# Nanobody substitutions against a Paenibacillus immunity protein

The target is a self-protective colicin-like immunity protein from Paenibacillus, or possibly one domain of it.

Target sequence: MDWNFDTPENIQEFIVHLVNELEGIGETDLLRELKDWRDTFFTTSTEYFGELLVITKQLLNNKPKLSRTDIKNLKRLMLTLEDVLRG

Starting nanobody (VHH): QVQLQESGGGLVQAGGSLRLSCAASGSTSNIFATGWYRQAPGKQRELLASILSDGRTKYADSVKDRFTISRDNAKNTVYLQINSLKPEDTAVYYCNSLPLVLGRGNPDYWGQGTQVTVSS

Co-folded model of the target and the binder:
């Protein structure tokens, strides 16, 4: 399933999905960071998207046991976040 | 496209209360979330509370027992009720809004701020 990242609401829905998948595979460090991001509702673009971009890159670098589809969508999220932050 | 204006600040004695208002104008149907921040001189700006378009609210632990965020959609205004004020609550209070549809280049909006001064 290709996630639509055109809105902050759709991004949050994907993050909820990702949290559930990470819980299921026993990932703890990045899960905690992702939950903290989810539970802190920054409204500034640099904090909201910048912090999520850091976590997204870490997830992709740590080669998690996520599905091929989730990895594809995580890469798509990374590109979306980089585009939103480009000044 | 969206302009935010804070009001309701002022001088108040410790233990008192204020209601801050964040009035939005322009393309107000394009707001996903609004947050209240404060910054005292020489300190980092801190997030106090936020409210999403679907009504969900979040609070910083430091203020969750004293501050309440709310919204009046008919007036396009977000409020922050600040109770049991202490001298350490003295700061400029700002509102900030993130849009519903994302654009390039840091799409959020700031107000100009309203001063809250709490005397002992």
């Amino acid at each position: 399933m290709d996630w639509n990242f055109d809105t902050p609401e759709n991004i949050q829905e994907f993050i909820v999905h990702l949290v559930n998948e990470l819980e299921g595979i026993g990932e703890t460090d990045l899960l905690r960071e992702l939950k903290d991001w989810r539970d802190t509702f920054f409204t500034t673009s640099t904090e909201y998207f910048g912090e999520l971009l850091v976590i997204t890159k870490q997830l992709l670098n740590n080669k998690p046991k996520l599905s091929r589809t989730d990895i594809k969508n995580l890469k798509r999220l990374m590109l979306t976040l980089e585009d939103v932050l480009r000044g | 496209q969206v302009q935010l204006q804070e009001s309701g600040g002022g001088l108040v004695q410790a233990g008192g209360s204020l209601r801050l208002s964040c009035a939005a104008s322009g393309s107000t149907s394009n707001i996903f979330a609004t947050g209240w921040y404060r910054q005292a001189p020489g300190k980092q700006r801190e997030l106090l509370a936020s409210i999403l378009s679907d009504g969900r609210t979040k609070y910083a632990d430091s203020v969750k027992d004293r501050f309440t965020i709310s919204r009046d959609n008919a007036k396009n205004t977000v409020y922050l009720q600040i109770n049991s004020l202490k001298p350490e609550d003295t700061a400029v209070y700002y509102c900030n809004s993130l849009p519903l549809v994302l654009g390039r280049g840091n799409p959020d909006y700031w107000g100009q701020g309203t001063q809250v001064t709490v005397s002992s």

The site took in target residues F5 to Q12, the stretch from R38 to F49, and the C-terminal end from T80 onward, mixing exposed hydrophobic side chains with acidic ones. Numbering is sequential along each chain, not an antibody scheme. Every structure and binding effect here is a computed prediction rather than an experimental finding. All substitutions were in the binder, and each trial was made from the running best.

## Trial 1: N106G

N106G was predicted to weaken the interface greatly. In CDR3, N106 had rested against target S45 and shared a backbone hydrogen bond with V84. The variant could not be placed reliably. Glycine can make the same backbone bond, so lost packing or extra flexibility may have mattered in this version of the loop.

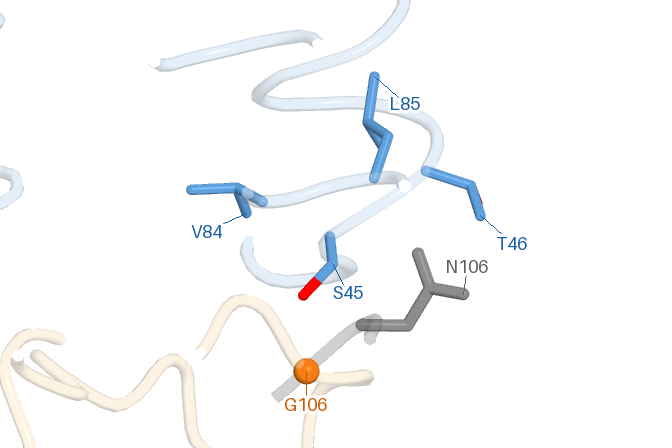
N106G laid onto the earlier pose near target S45 and V84, with the old side chain gray, the new one orange and target residues blue. Throughout, dashed lines are the polar contacts of just the one model drawn; a bond that most other predictions lack is treated as absent in the text.

## Trial 2: S50W and L102N

With S50W and L102N, the computed result was far worse than the running best. S50 in CDR2 had hydrogen-bonded to the target's F41 backbone, while L102 in CDR3 lay against D6, T7, P8, F49 and V84. No dependable pose emerged. Either a bulky tryptophan or a polar group on that largely hydrophobic patch could have been responsible.

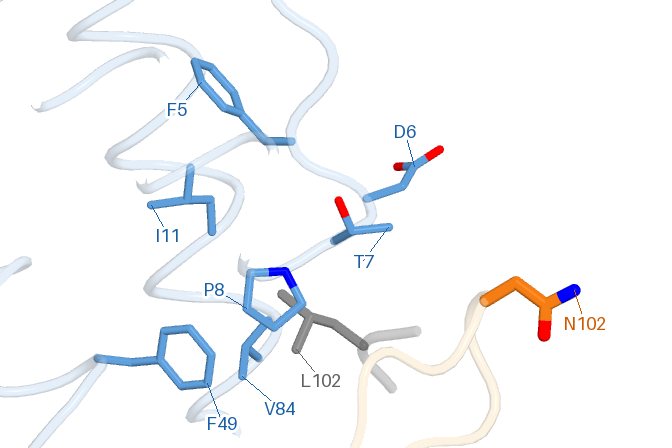
L102N laid onto the earlier pose near target D6, P8, F49 and V84.

## Trial 3: T34N

For T34N, predicted affinity improved, and it became the running best. This CDR1 position had only grazed target T43, and asparagine made no lasting contact, so the benefit was probably indirect. The pose shifted: binder N30 reached P8 and the D6 backbone, F32 left E9 and Q12 and gained S45, and framework Y37 lost its bond to the T43 backbone.

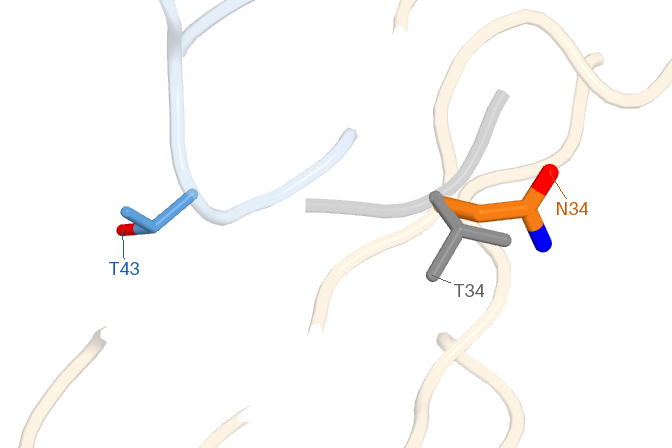
T34N beside target T43.

## Trial 4: N30K, N96S, L100R and G105A

N30K, N96S, L100R and G105A made modelled binding deteriorate sharply. In CDR3, L100 had covered target D6, T7, P8, I11 and F49; arginine instead formed a salt bridge with E9, and the pose moved. K30 lost the D6 and P8 contacts, A105 lost a faint touch on G87, and S96 gained a hydrogen bond to T43. Uncovering the hydrophobic patch was a plausible cost, though no substitution was isolated.

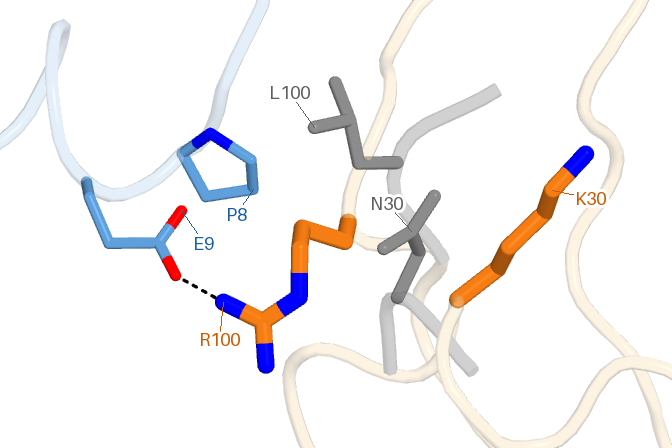
L100R and N30K near target P8 and E9, with the old binder laid onto the new pose.

## Trial 5: S50T, L52M, R104L and D108W

The combination of S50T, L52M, R104L and D108W was predicted to be strongly unfavorable, and it gave no trustworthy pose. S50 and L52 had flanked target F41, R104 had skimmed the C-terminal end, and D108 in CDR3 had hydrogen-bonded to the side chain and backbone of S45. Tryptophan cannot accept bonds as a carboxylate does, which made it one suspect among several.

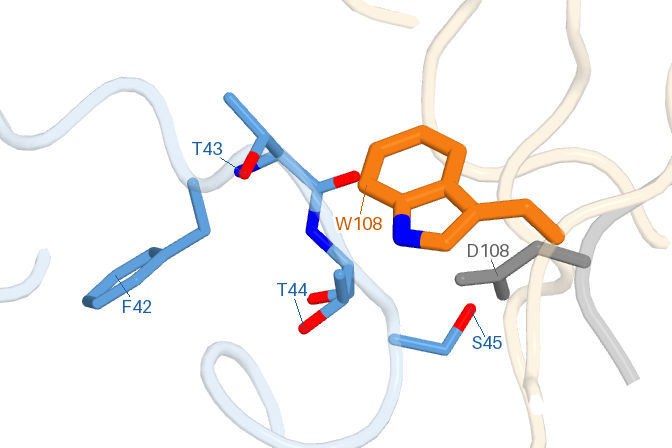
D108W laid onto the earlier pose near target T43, T44 and S45.

## Trial 6: N30S, R56S, L100M and L102R

Given N30S, R56S, L100M and L102R, the binder was expected to bind worse. R102 gained a salt bridge to target D83, and M100 kept most of leucine's contacts, apart from I11. However, S56 in CDR2 gave up a salt bridge to D39 and a bond to the R38 backbone, and S30 lost its bond to D6. Those losses may have outweighed the new charge pair.

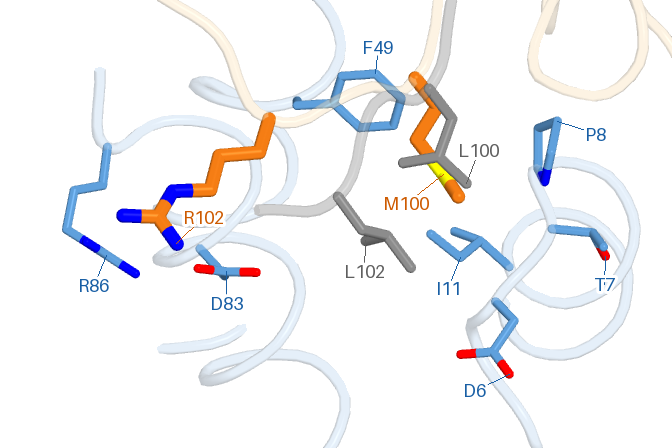
L100M and L102R near target D6, P8, F49 and D83.

## Trial 7: L102R

L102R alone weakened the predicted interface severely. Leucine had been lying against target D6, and the arginine variant had no reliable placement. The contacts did not explain this, since the nearby D6 and D83 should suit a positive charge.

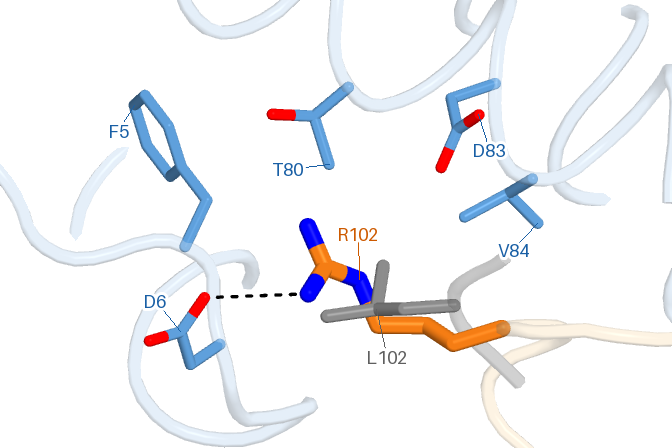
L102R near target D6, T80 and D83.

## Trial 8: L102R and N106G

Pairing L102R with N106G also came out far worse in the prediction. R102 formed a salt bridge with target D6, bonded to the F5 backbone and touched T80. G106 lost asparagine's contact with V84, and binder N30 let go of D6 and P8. An attractive salt bridge did not guarantee a better design.

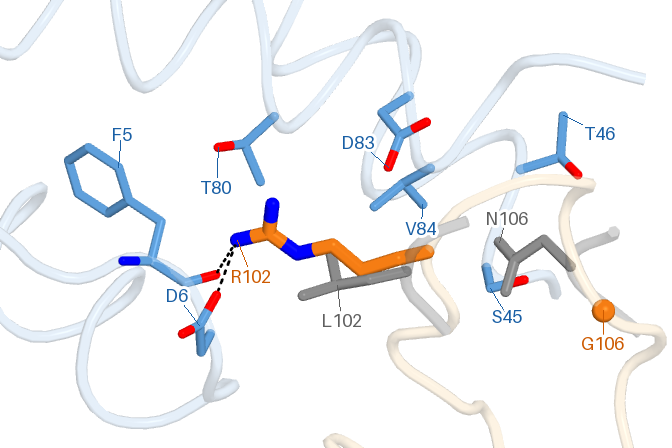
L102R and N106G near target F5, D6, S45 and V84.

## Trial 9: G105D and N106Q

For G105D with N106Q, computed affinity declined steeply, and the pose was uncertain. G105 had sat lightly by target G87, and N106 against V84. Aspartate may have restricted the CDR3 turn or been repelled by the target's acidic end, but its effect could not be separated from the longer glutamine's.

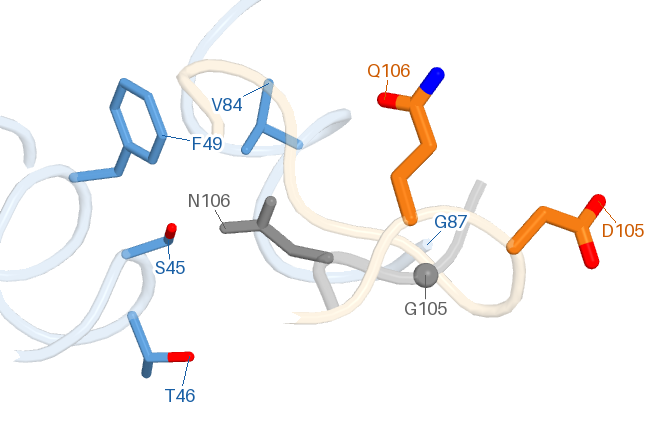
G105D and N106Q laid onto the earlier pose near target S45, V84 and G87.

## Trial 10: P99N and L100M

With P99N and L100M, modelled binding improved greatly, and both were carried forward. M100 kept leucine's contacts with target D6, T7, P8, I11 and F49 and also reached V84, as a long, flexible hydrophobe might. N99 retained proline's backbone bond to S45. Binder D108 gained contact with T44, although N30 and S53 lost their hydrogen bonds. L100M had also appeared in the weaker trial 6, so the credit belonged to the pair.

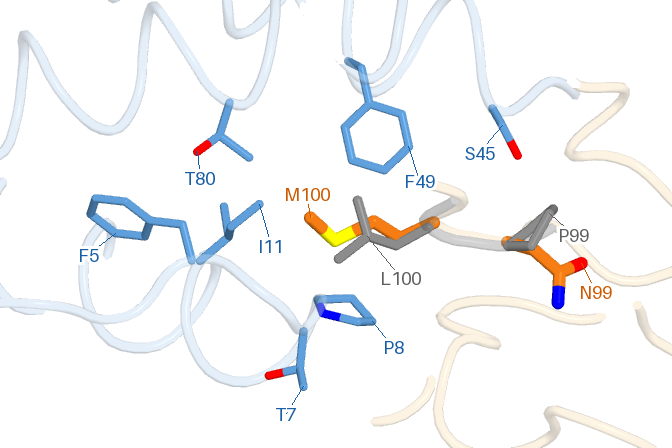
L100M and P99N near target P8, I11, S45 and F49.

## Trial 11: S53A and L102R

S53A with L102R was roughly neutral for predicted binding, and neither was kept. Leucine had by now been only loosely in contact, whereas R102 bridged target D6 and D83 and bonded to the F5 backbone. A53 in CDR2 lost a marginal contact with Q12. The contacts did not show why the added bridges brought no net gain.

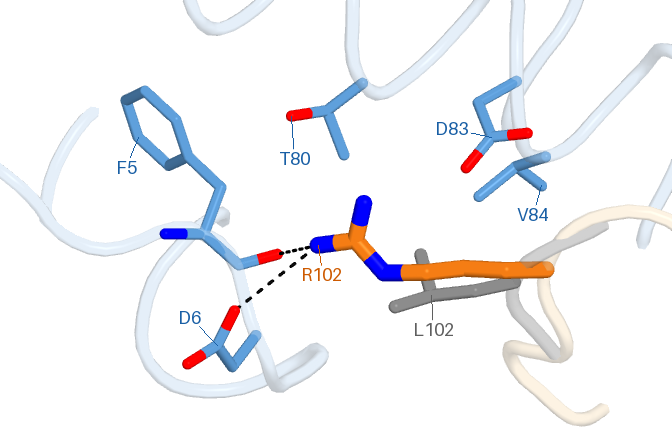
L102R near target F5, D6 and D83.

## Trial 12: M100A and D108T

With M100A and D108T, the binder was expected to bind far worse, and no convincing pose was found. Alanine is too short to span the target's P8, I11, F49 and V84 as methionine had. Threonine removed the carboxylate that had bonded to S45. Either loss could have undone the interface.

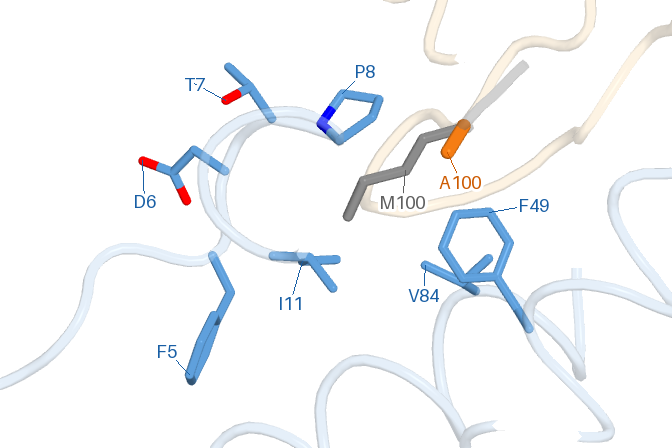
M100A near target P8, I11, F49 and V84.

## Trial 13: F32V, R56S, L98F and L102R

F32V, R56S, L98F and L102R together weakened the modelled interface considerably. V32 still met target P8, Y48 and F49 but lost S45, while F98 in CDR3 spread beyond T43 and T44 to S45 and Y48. Binder N99 lost its S45 bond, perhaps through crowding. R102 paired with D6, but S56 again surrendered R38 and D39.

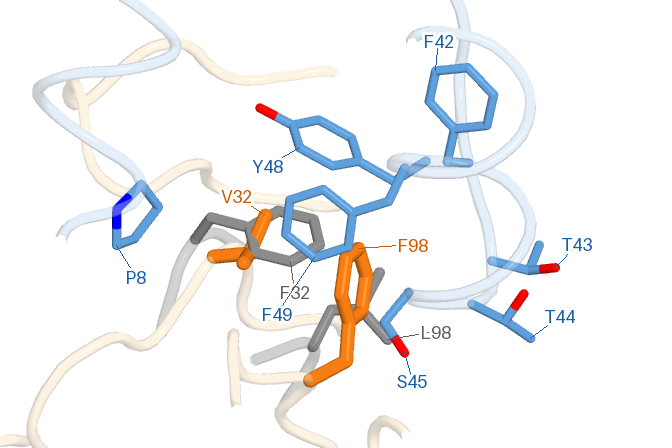
F32V and L98F near target T43, S45, Y48 and F49.

## Trial 14: L98Q and R104D

The prediction for L98Q with R104D was far worse than the running best. Q98 gained a bond to the target's S45 backbone but lost T43, and D104 remained peripheral, near G87. Binder F32 lost F49 and R56 lost its D39 salt bridge. Polarity at 98 may have disturbed the central packing, or the new negative charge may have suited the acidic surroundings poorly.

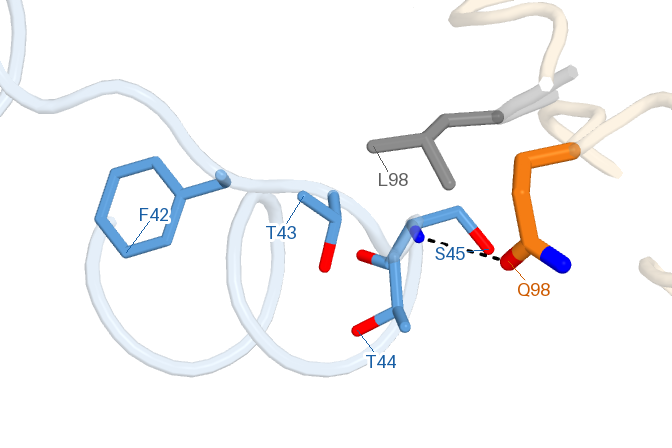
L98Q near target T43, T44 and S45.

## Trial 15: L102R, R104S, N106G and P107Y

For L102R, R104S, N106G and P107Y, predicted affinity improved, and all were kept. R102 bridged target D6 and D83 and bonded to the F5 backbone. Where R104 and P107 had made only glancing contacts, S104 and Y107 used their backbones to bond to V84 and S45. G106 lay lightly against the target, G105 gained a bond to T46, and S53 regained Q12.

Glycine and the removal of proline may have let CDR3 settle closer. L102R and N106G had fared badly together in trial 8, so their value apparently depended on the surrounding loop.

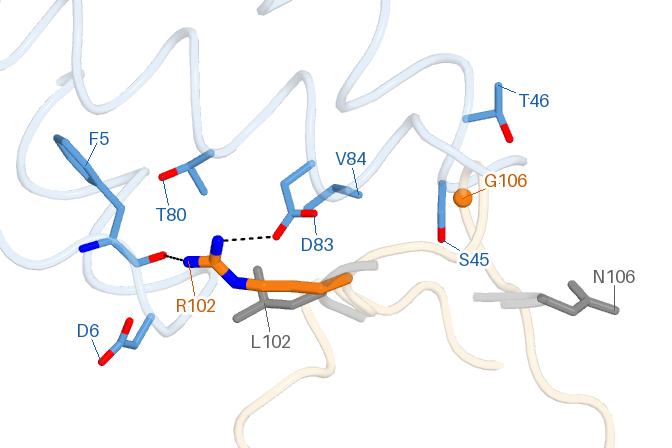
L102R and N106G near target D6, S45, D83 and V84.

## Trial 16: S53N

With S53N, computed binding held about steady, and serine stayed. Both side chains hydrogen-bonded to target Q12, so the amide seemed to offer nothing beyond the hydroxyl.

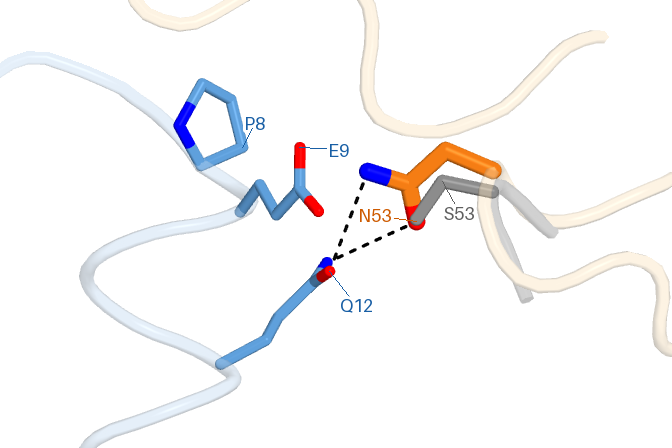
S53N near target P8, E9 and Q12.

## What this target wants from a binder

The best design came from trial 15 and carried T34N, P99N, L100M, L102R, R104S, N106G and P107Y. It had a confidently modelled interface and was predicted to bind far better than the start.

Final sequence: QVQLQESGGGLVQAGGSLRLSCAASGSTSNIFANGWYRQAPGKQRELLASILSDGRTKYADSVKDRFTISRDNAKNTVYLQINSLKPEDTAVYYCNSLNMVRGSGGYDYWGQGTQVTVSS

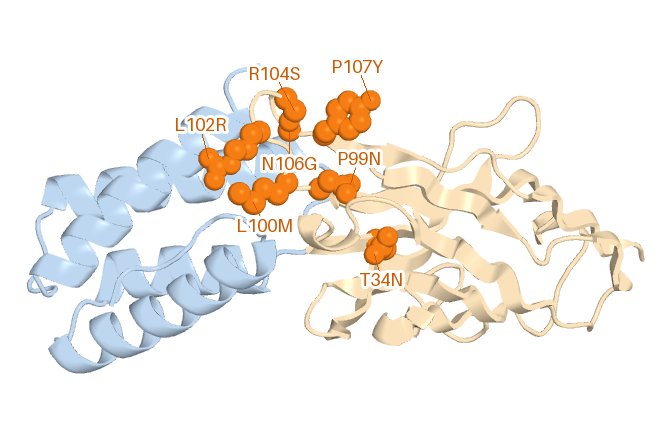
The whole final complex, with the target pale blue, the binder pale orange and side chains that differ from the start as orange spheres.

The predictions favored hydrophobic cover over target P8, I11, Y48, F49 and V84, shared between binder F32 and M100. Binder L98 lay over T43 and T44, while S50, L52 and K58 surrounded F41. Asparagine at 34 helped without steadily touching the target.

Around that core, they favored R56 opposite target D39, D108 bonding to S45, and a small polar residue at 53 facing Q12. CDR3 backbone bonds to S45, T46, D83 and V84 completed the interface. Arginine at 102 paired with D6 and D83, but was part of a gain only alongside R104S, N106G and P107Y.

The predictions argued against charge or a tiny side chain at 100, replacing R56 or D108, tryptophan at 50, glutamine or phenylalanine at 98, and aspartate at 104 or 105. Those warnings all came from combined substitutions, so individual blame remained uncertain.